Editing a nanobody against YgiN

The target is the bacterial quinol monooxygenase YgiN: MLIVTGTIELDEDSVAPAREAARVMMEETRREDGCLTYEFAQVIGTETRFRIYEEWRDRAALEAHFATPHMATFRAALAGLNVVSRRLVTISDGRIEPL

The starting binder is a nanobody, numbered sequentially along its chain: EVQLVESGGGTVQPGGSLRLSCEVSGTDGFFIFMGWDRQAPGKQRELVATIFFNGDIYYADSVKGRFAISRDKDKNTVYLEMNNLKPEDTAVYYCDVDVWYDKRGIISHSWGQGTQVTVSS

This is the structural model for those sequences.
């Protein structure tokens, strides 16, 4: 299982349009084969910082995701917005255990 | 580190053509996509064209049928052939890449310095 996670920082005027684009992106991405979890979440105590959390069955599922039509649509929507920063990491060989 | 060097910009009259190039060096990561954005003075940056790792291509509606993106995998170079140029195509054109460095567990996006395209009579 692959995890993709990180943060995106936006400027204030970009937040509302980014949330709408992200809503559509999440709906489409959750229909993909091999998408286990796909979430954009606003960080409590901020207006402009978002946590990204994704779980993918395997590398092939994540690679297929990169070239989807809804990914291209999402990139086009964000191109006109001010993304101040983006930091994404991948975590491979994730093991889920009970607490 | 990743280096992106754009070239091929210039001034042309309406209806003219230009070919932009972007040479990408300094990385052996997995290229998710390579592409071109543009920004006209006083306007927001907009996506122009993208070529994905699997060869799929996206174009903005404003450039469909006039622009063609392509890639030379041997040189890590992405091209933008721009035909039938219009005054509204005047902008700084930026090359960009998204790279997955799987050994480091990082996905990173990088832009070039930009090349000016001016379409005027």

All structures here are modelled, and every stated effect on binding comes from a calculation on the interface, not from an experiment.

What happens when the starting binder takes p.Phe33Leu in CDR1 and p.Asp98Phe in CDR3? Phe33 lies against the target's Arg75, and Asp98 forms a salt bridge with the target's Arg86.

Prediction: The effect is strongly negative, so the starting sequence remains the working design. Leu33 still meets Arg75, but Phe98 only grazes the two arginines. An uncharged ring may be a poor replacement for an acid in this positive patch, although the paired edits leave the cause open.

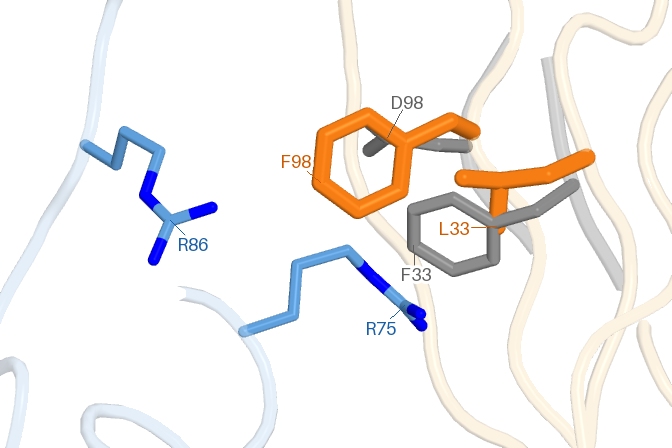
p.Phe33Leu and p.Asp98Phe are shown with the target's Arg75 and Arg86, with old side chains gray, new ones orange and target residues blue. In every panel, a dashed line is a polar contact in that particular model; the description keeps to bonds found in a majority of the models.

How do p.Phe30Trp in CDR1 and p.Asp96Tyr in CDR3 fare? Phe30 rests on the target's Glu63, while Asp96 pairs its charge with the target's Arg75.

Prediction: Binding is expected to stay about the same, and neither edit is kept. Trp30 meets Glu63 and Tyr96 lies against Arg75. That arginine loses its hydrogen bond to the binder's Thr50 but gains a salt bridge to the binder's Asp37, which may compensate for the missing acid.

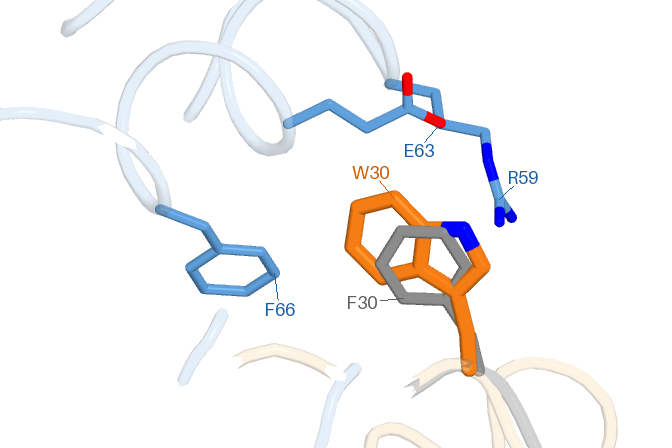
p.Phe30Trp is shown with the target's Arg59, Glu63 and Phe66.

What about p.Phe53Met in CDR2 with p.Ile106Tyr, p.Ile107Asn and p.Ser108Thr in CDR3? Phe53 contacts the target's Glu63 and Phe66. Ile107 makes a backbone hydrogen bond to the target's Leu88 and leans on its Thr90, while Ile106 and Ser108 only skim the target.

Prediction: The set is predicted to impair binding severely and is dropped. The variant cannot be placed reliably on the target, so its contacts are unknown. Polar asparagine may not suit the nonpolar surroundings of position 107, but no edit can be singled out.

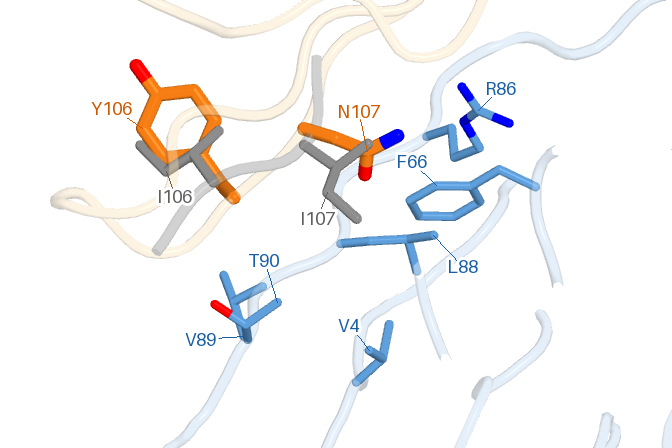
p.Ile107Asn and p.Ile106Tyr are shown near the target's Leu88, Val89 and Thr90.

How does p.Ile107Leu do alone? It alters the branching of the CDR3 residue that meets the target's strand at Leu88 and Thr90.

Prediction: The effect is neutral, and Ile107 stays. Leucine keeps the backbone bond and touches both target residues, probably because its size and character are so similar. The binder's Asp98 loses its salt bridge to the target's Arg86 with no evident net cost.

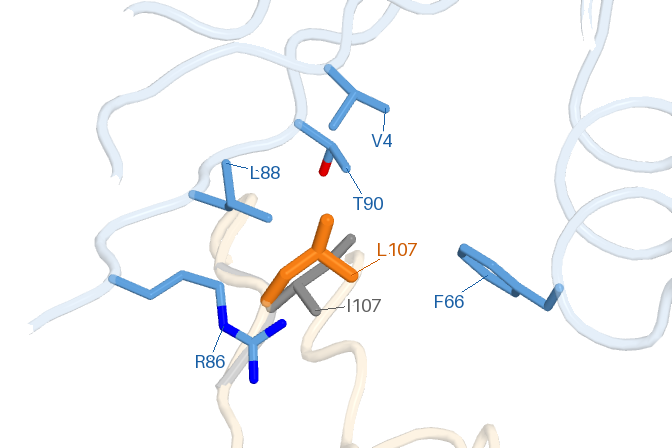
p.Ile107Leu is shown with the target's Phe66, Leu88 and Thr90.

What follows from p.Met34Leu in CDR1, p.Asp56Ser in CDR2, and p.Asp102Glu and p.His109Gln in CDR3? Asp102 forms a salt bridge with the target's Arg59. Asp56 and His109 brush the target's Ala67 and Arg86 respectively, and Met34 has no lasting contact.

Prediction: The effect is positive, and all four edits enter the working design. Glu102 keeps the salt bridge, while the other three remain marginal or out of contact. The longer acid may reach Arg59 more comfortably, but the contacts change too little to explain the gain.

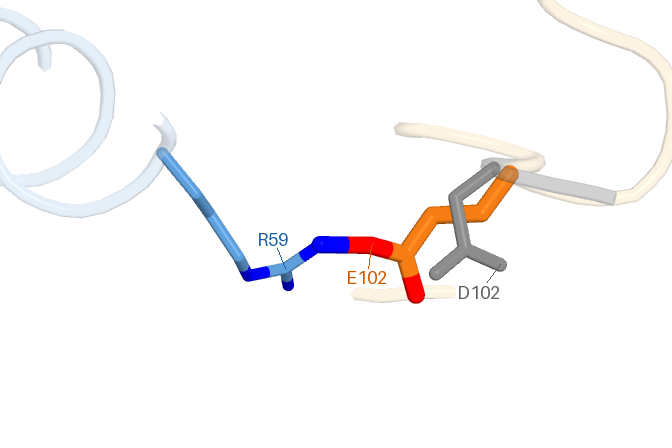
p.Asp102Glu is shown with the target's Arg59.

What does p.Phe53His do? The CDR2 phenylalanine lies against Glu63 and Phe66 on a target helix.

Prediction: This edit is expected to help, and it is carried forward. His53 gives up Phe66, stays against Glu63 and adds a hydrogen bond to that residue's backbone. Histidine offers a flat ring with polar nitrogens, which probably suits this partly polar spot better than a purely hydrocarbon ring.

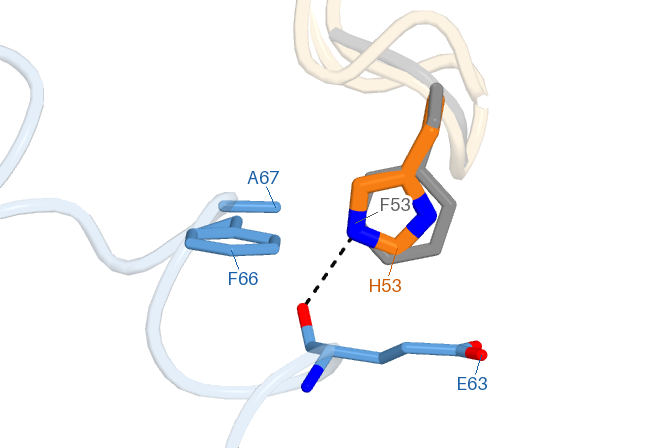
p.Phe53His is shown with the target's Glu63, Phe66 and Ala67.

How does the binder respond to p.Phe30Ile, p.Tyr58Phe, p.Glu102Gln and p.Gly105Thr, spread over all three CDRs? Phe30 touches the target's Glu63, and Tyr58 its Ala72 and Ala76. Glu102 pairs with the target's Arg59, and Gly105 bonds backbone to backbone with its Thr90.

Prediction: The combination is expected to hurt badly and is set aside. Ile30 and Phe58 make only faint contact, Gln102 trades the salt bridge for a hydrogen bond, and Thr105 keeps the backbone bond. The binder's His53 also loses its hydrogen bond. Several small losses may add up here.

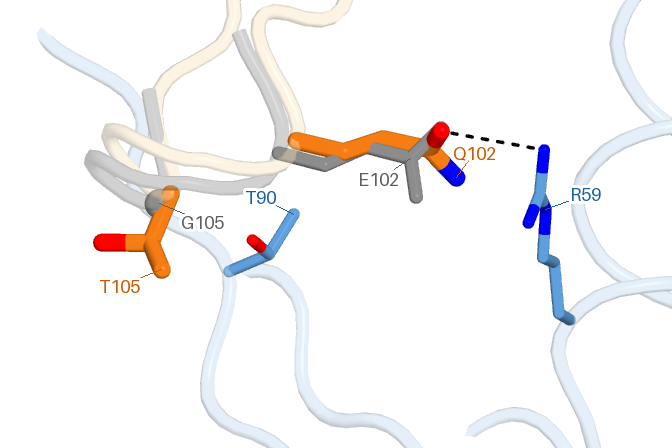
p.Gly105Thr and p.Glu102Gln are shown with the target's Arg59 and Thr90.

Does p.Ser108Thr matter on its own? In the working design, this CDR3 serine makes no consistent contact with the target.

Prediction: No real change is expected, so serine stays. Thr108 just reaches the target's Arg86, and its extra methyl group seems to have little to engage.

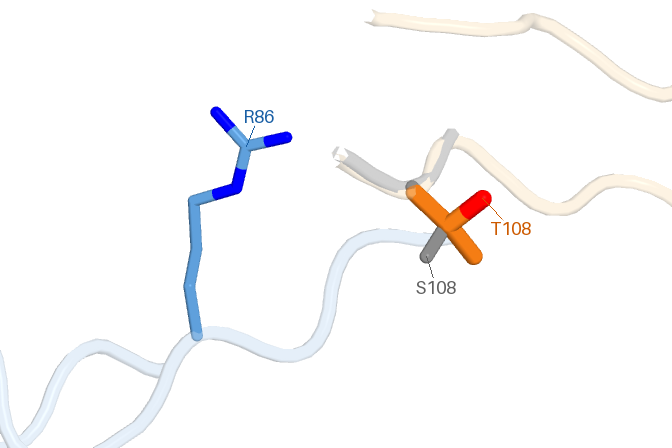
p.Ser108Thr is shown with the target's Arg86.

What is the effect of p.Ile32Tyr? The CDR1 isoleucine sits against the ring of the target's Phe66.

Prediction: The edit is predicted to impair binding and is not kept. Tyr32 still meets Phe66, but the binder's Thr50 loses its hydrogen bond to the target's Arg75, and the binder's Asp98 switches from Arg86 to Arg75. The bulkier ring may nudge the interface out of its preferred arrangement.

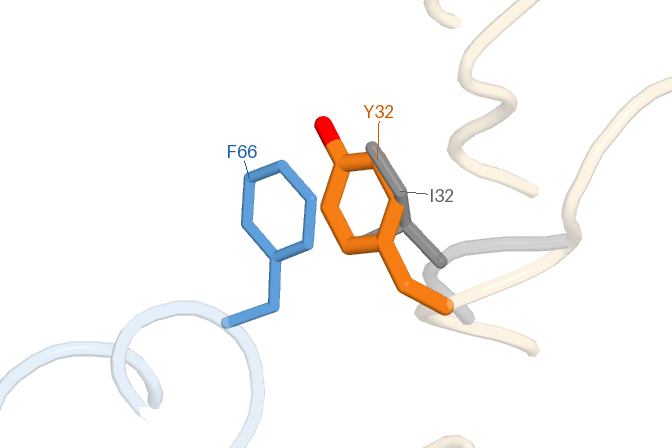
p.Ile32Tyr is shown with the target's Phe66.

What if CDR3 takes p.Asp98Ser and p.Ile107Tyr? Asp98 pairs with the target's Arg86. Ile107 now touches the target's Phe66 as well as Thr90, and bonds to the backbone of its Leu88.

Prediction: The effect is negative, and the working design stands. Ser98 falls out of contact, while Tyr107 retains only a contact with Leu88, without the backbone bond. Tyrosine may be too large to fit along the strand, though the loss of the acid could also contribute.

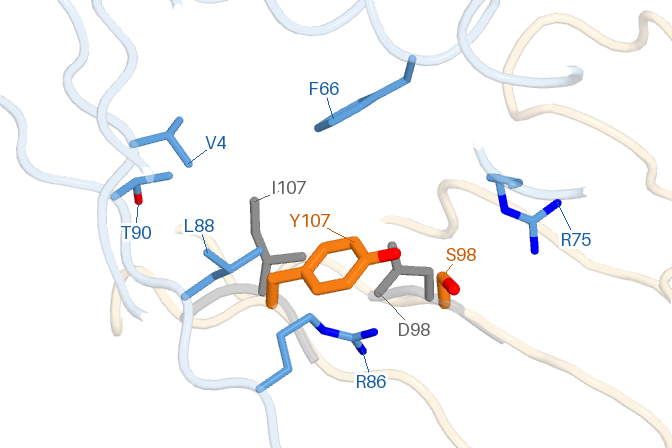
p.Ile107Tyr and p.Asp98Ser are shown with the target's Phe66, Arg86, Leu88 and Thr90.

What happens when p.Ile32Tyr is joined by p.Trp100Glu? Ile32 meets the target's Phe66. Trp100, in CDR3, nestles among the target's Arg59, Leu62, Phe66 and Thr90, and hydrogen bonds to Thr90.

Prediction: This pair is expected to hurt greatly and is discarded. Tyr32 touches Glu63 and Phe66. Glu100 keeps a hydrogen bond to Thr90 and gains a salt bridge to Arg59, but loses the tryptophan's packing. The drop exceeds that of p.Ile32Tyr alone, suggesting that a new charge pair cannot replace a large ring covering nonpolar surface.

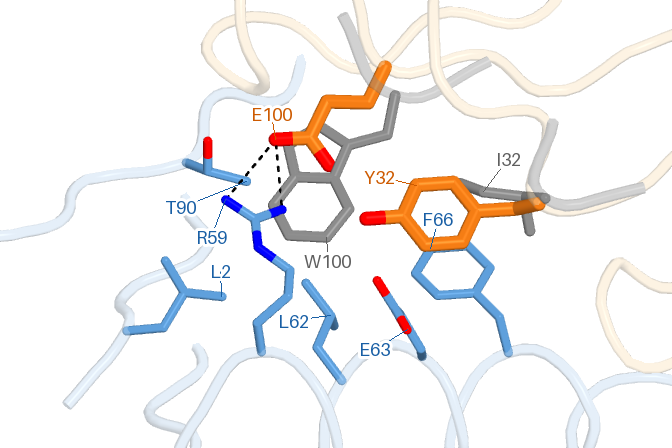
p.Trp100Glu and p.Ile32Tyr are shown with the target's Arg59, Leu62, Phe66 and Thr90.

How does p.Phe31Val fare? Phe31 belongs to CDR1 but has no persistent contact with the target.

Prediction: Binding is expected to be essentially unchanged, and the edit is not adopted. Val31 also stays clear of the target, which probably explains the tolerance. The salt bridge from the binder's Asp98 to the target's Arg86 again disappears without a clear penalty.

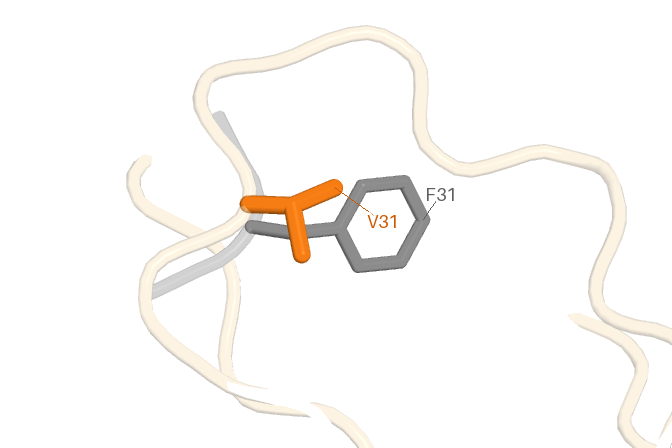
p.Phe31Val is shown with no target residue near enough to draw.

What does p.Phe33Leu do by itself? The CDR1 phenylalanine lies against the target's Arg75.

Prediction: The effect is neutral, and Phe33 remains. Leu33 holds the contact, so an aromatic ring seems unnecessary here. This points to p.Asp98Phe as the likelier problem in the first variant, though the working design has since changed. Asp98 loses its bridge here too, so that earlier drop probably involved more than a broken bridge.

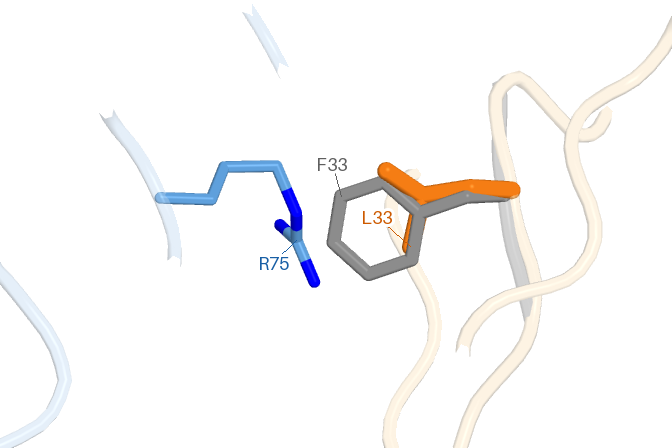
p.Phe33Leu is shown with the target's Arg75.

What comes of p.Phe33Asn in CDR1, p.Phe52Arg and p.Ser56Asp in CDR2, and p.Glu102Pro in CDR3? Phe33 meets the target's Arg75, and Phe52 covers its Ala67 and Ala72. Ser56 grazes Ala67, and Glu102 pairs with the target's Arg59.

Prediction: The effect is strongly negative, and none of these edits is kept. Asn33 still meets Arg75, and Arg52 keeps both alanine contacts while adding the target's Thr68 and a hydrogen bond to Ala67's backbone. Asp56 loses contact, and Pro102 cannot form a salt bridge. Losing that acid, stiffening the loop or removing nonpolar rings could each be responsible.

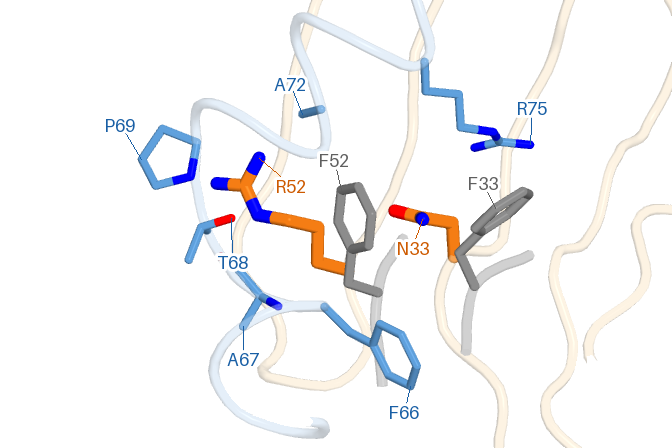
p.Phe52Arg and p.Phe33Asn are shown with the target's Ala67, Thr68, Ala72 and Arg75.

How does p.Phe31Val do alongside p.Asp98Glu? Phe31 in CDR1 stays off the target, while Asp98 in CDR3 pairs with the target's Arg86.

Prediction: The pair is predicted to improve binding, and both edits join the working design. Val31 remains out of contact, Glu98 keeps the salt bridge, and the binder's Ile107 gains packing against the target's Leu88. Since p.Phe31Val alone was neutral, the glutamate is the likely source of the gain. Its extra length may ease a pairing that aspartate often let slip.

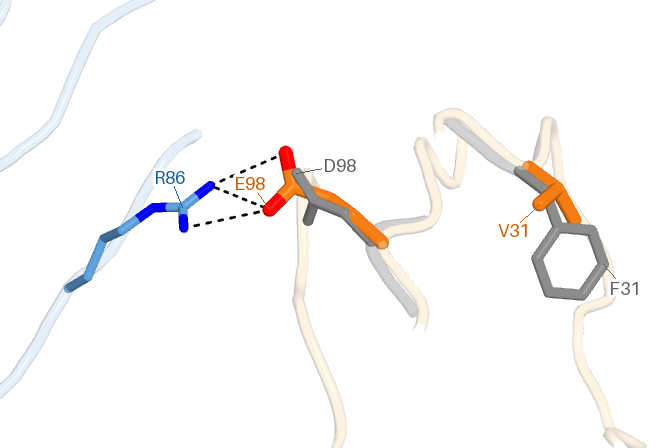
p.Asp98Glu and p.Phe31Val are shown with the target's Arg86.

What about p.Ile32Phe and p.Phe33Ser in CDR1 with p.Trp100Thr and p.Ile107Phe in CDR3? Ile32, Trp100 and Ile107 all touch the target's Phe66, with the latter two also meeting its Thr90. Phe33 lies against the target's Arg75.

Prediction: Binding is expected to suffer severely, and the set is dropped. No dependable bound arrangement emerges, so there are no new contacts to read. Shrinking the tryptophan while enlarging both isoleucines plausibly spoils the fit around Phe66, but the individual effects cannot be separated.

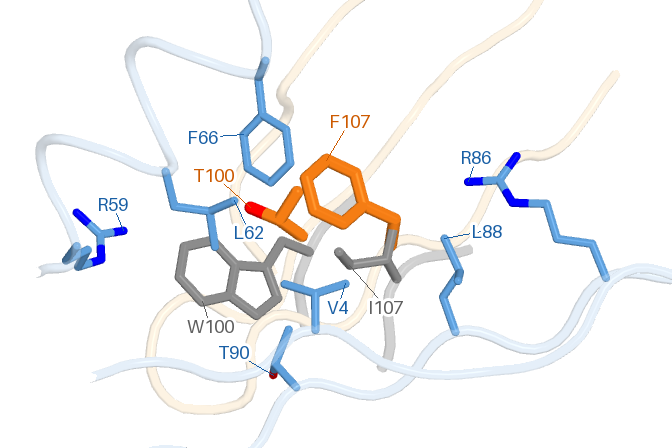
p.Ile107Phe and p.Trp100Thr are overlaid on the working design's pose, with the target's Leu62, Phe66, Leu88 and Thr90.

Does p.Gly105Ser make a difference? The CDR3 glycine hydrogen bonds through its backbone to the backbone of the target's Thr90.

Prediction: The effect is neutral, so glycine stays. Ser105 keeps the bond, as threonine did earlier, probably because it does not involve the side chain.

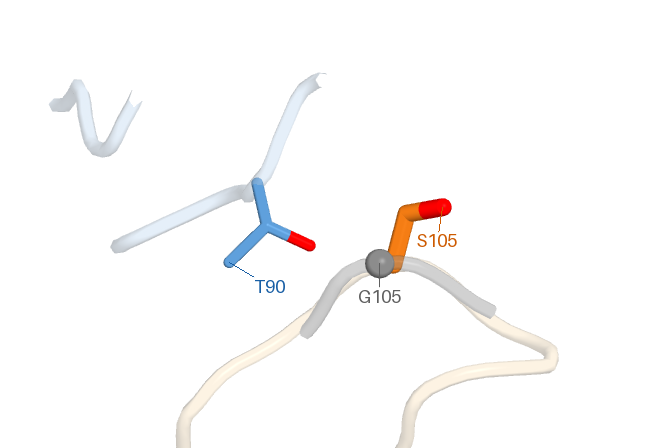
p.Gly105Ser is shown with the target's Thr90.

The best design overall carries p.Phe31Val, p.Met34Leu, p.Phe53His, p.Asp56Ser, p.Asp98Glu, p.Asp102Glu and p.His109Gln. It is predicted to bind far better than the starting nanobody, with a confidently modelled interface.

Its sequence is: EVQLVESGGGTVQPGGSLRLSCEVSGTDGFVIFLGWDRQAPGKQRELVATIFHNGSIYYADSVKGRFAISRDKDKNTVYLEMNNLKPEDTAVYYCDVEVWYEKRGIISQSWGQGTQVTVSS

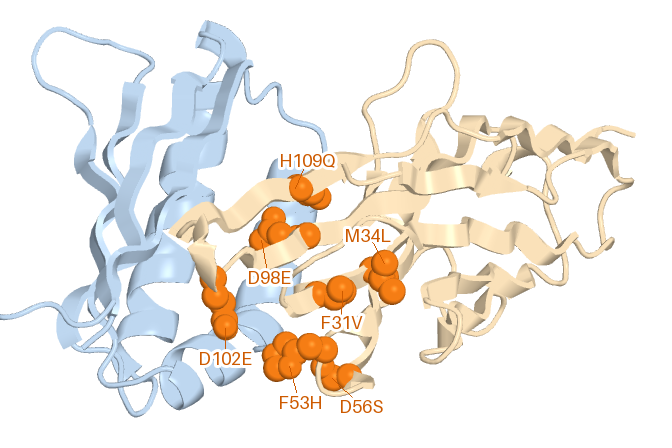
The whole final complex is shown with the target pale blue, the binder pale orange and the side chains that differ from the start as orange spheres.

What, then, does YgiN want from a binder? The predictions favor nonpolar packing around the target's Phe66, with a large tryptophan at binder position 100, isoleucine at 32, and isoleucine or leucine at 107. The backbones of binder residues 105 and 107 should stay paired with the target's Thr90 and Leu88.

Around this core, the predictions favor acids facing the target's arginines: Glu98 for Arg86 and Glu102 for Arg59, although the latter was never tested alone. The target's Arg75 is met by the binder's Asp96, Thr50 and a nonpolar residue at 33, and tolerates some rearrangement. Histidine at binder position 53 suits the backbone of the target's Glu63. The binder's Phe52 and Tyr58 cover the target's helical alanines, while framework residues Gln44 and Arg45, never edited, bond to the target's Gly80.

The predictions argue against tyrosine at binder position 32 and against replacing Trp100 with something small or charged. On the weaker evidence of combined edits, they also discourage aromatic or polar residues at 107 and removing the acids at 98 and 102. A new hydrogen bond or salt bridge is unlikely to help if it costs the packing at the centre.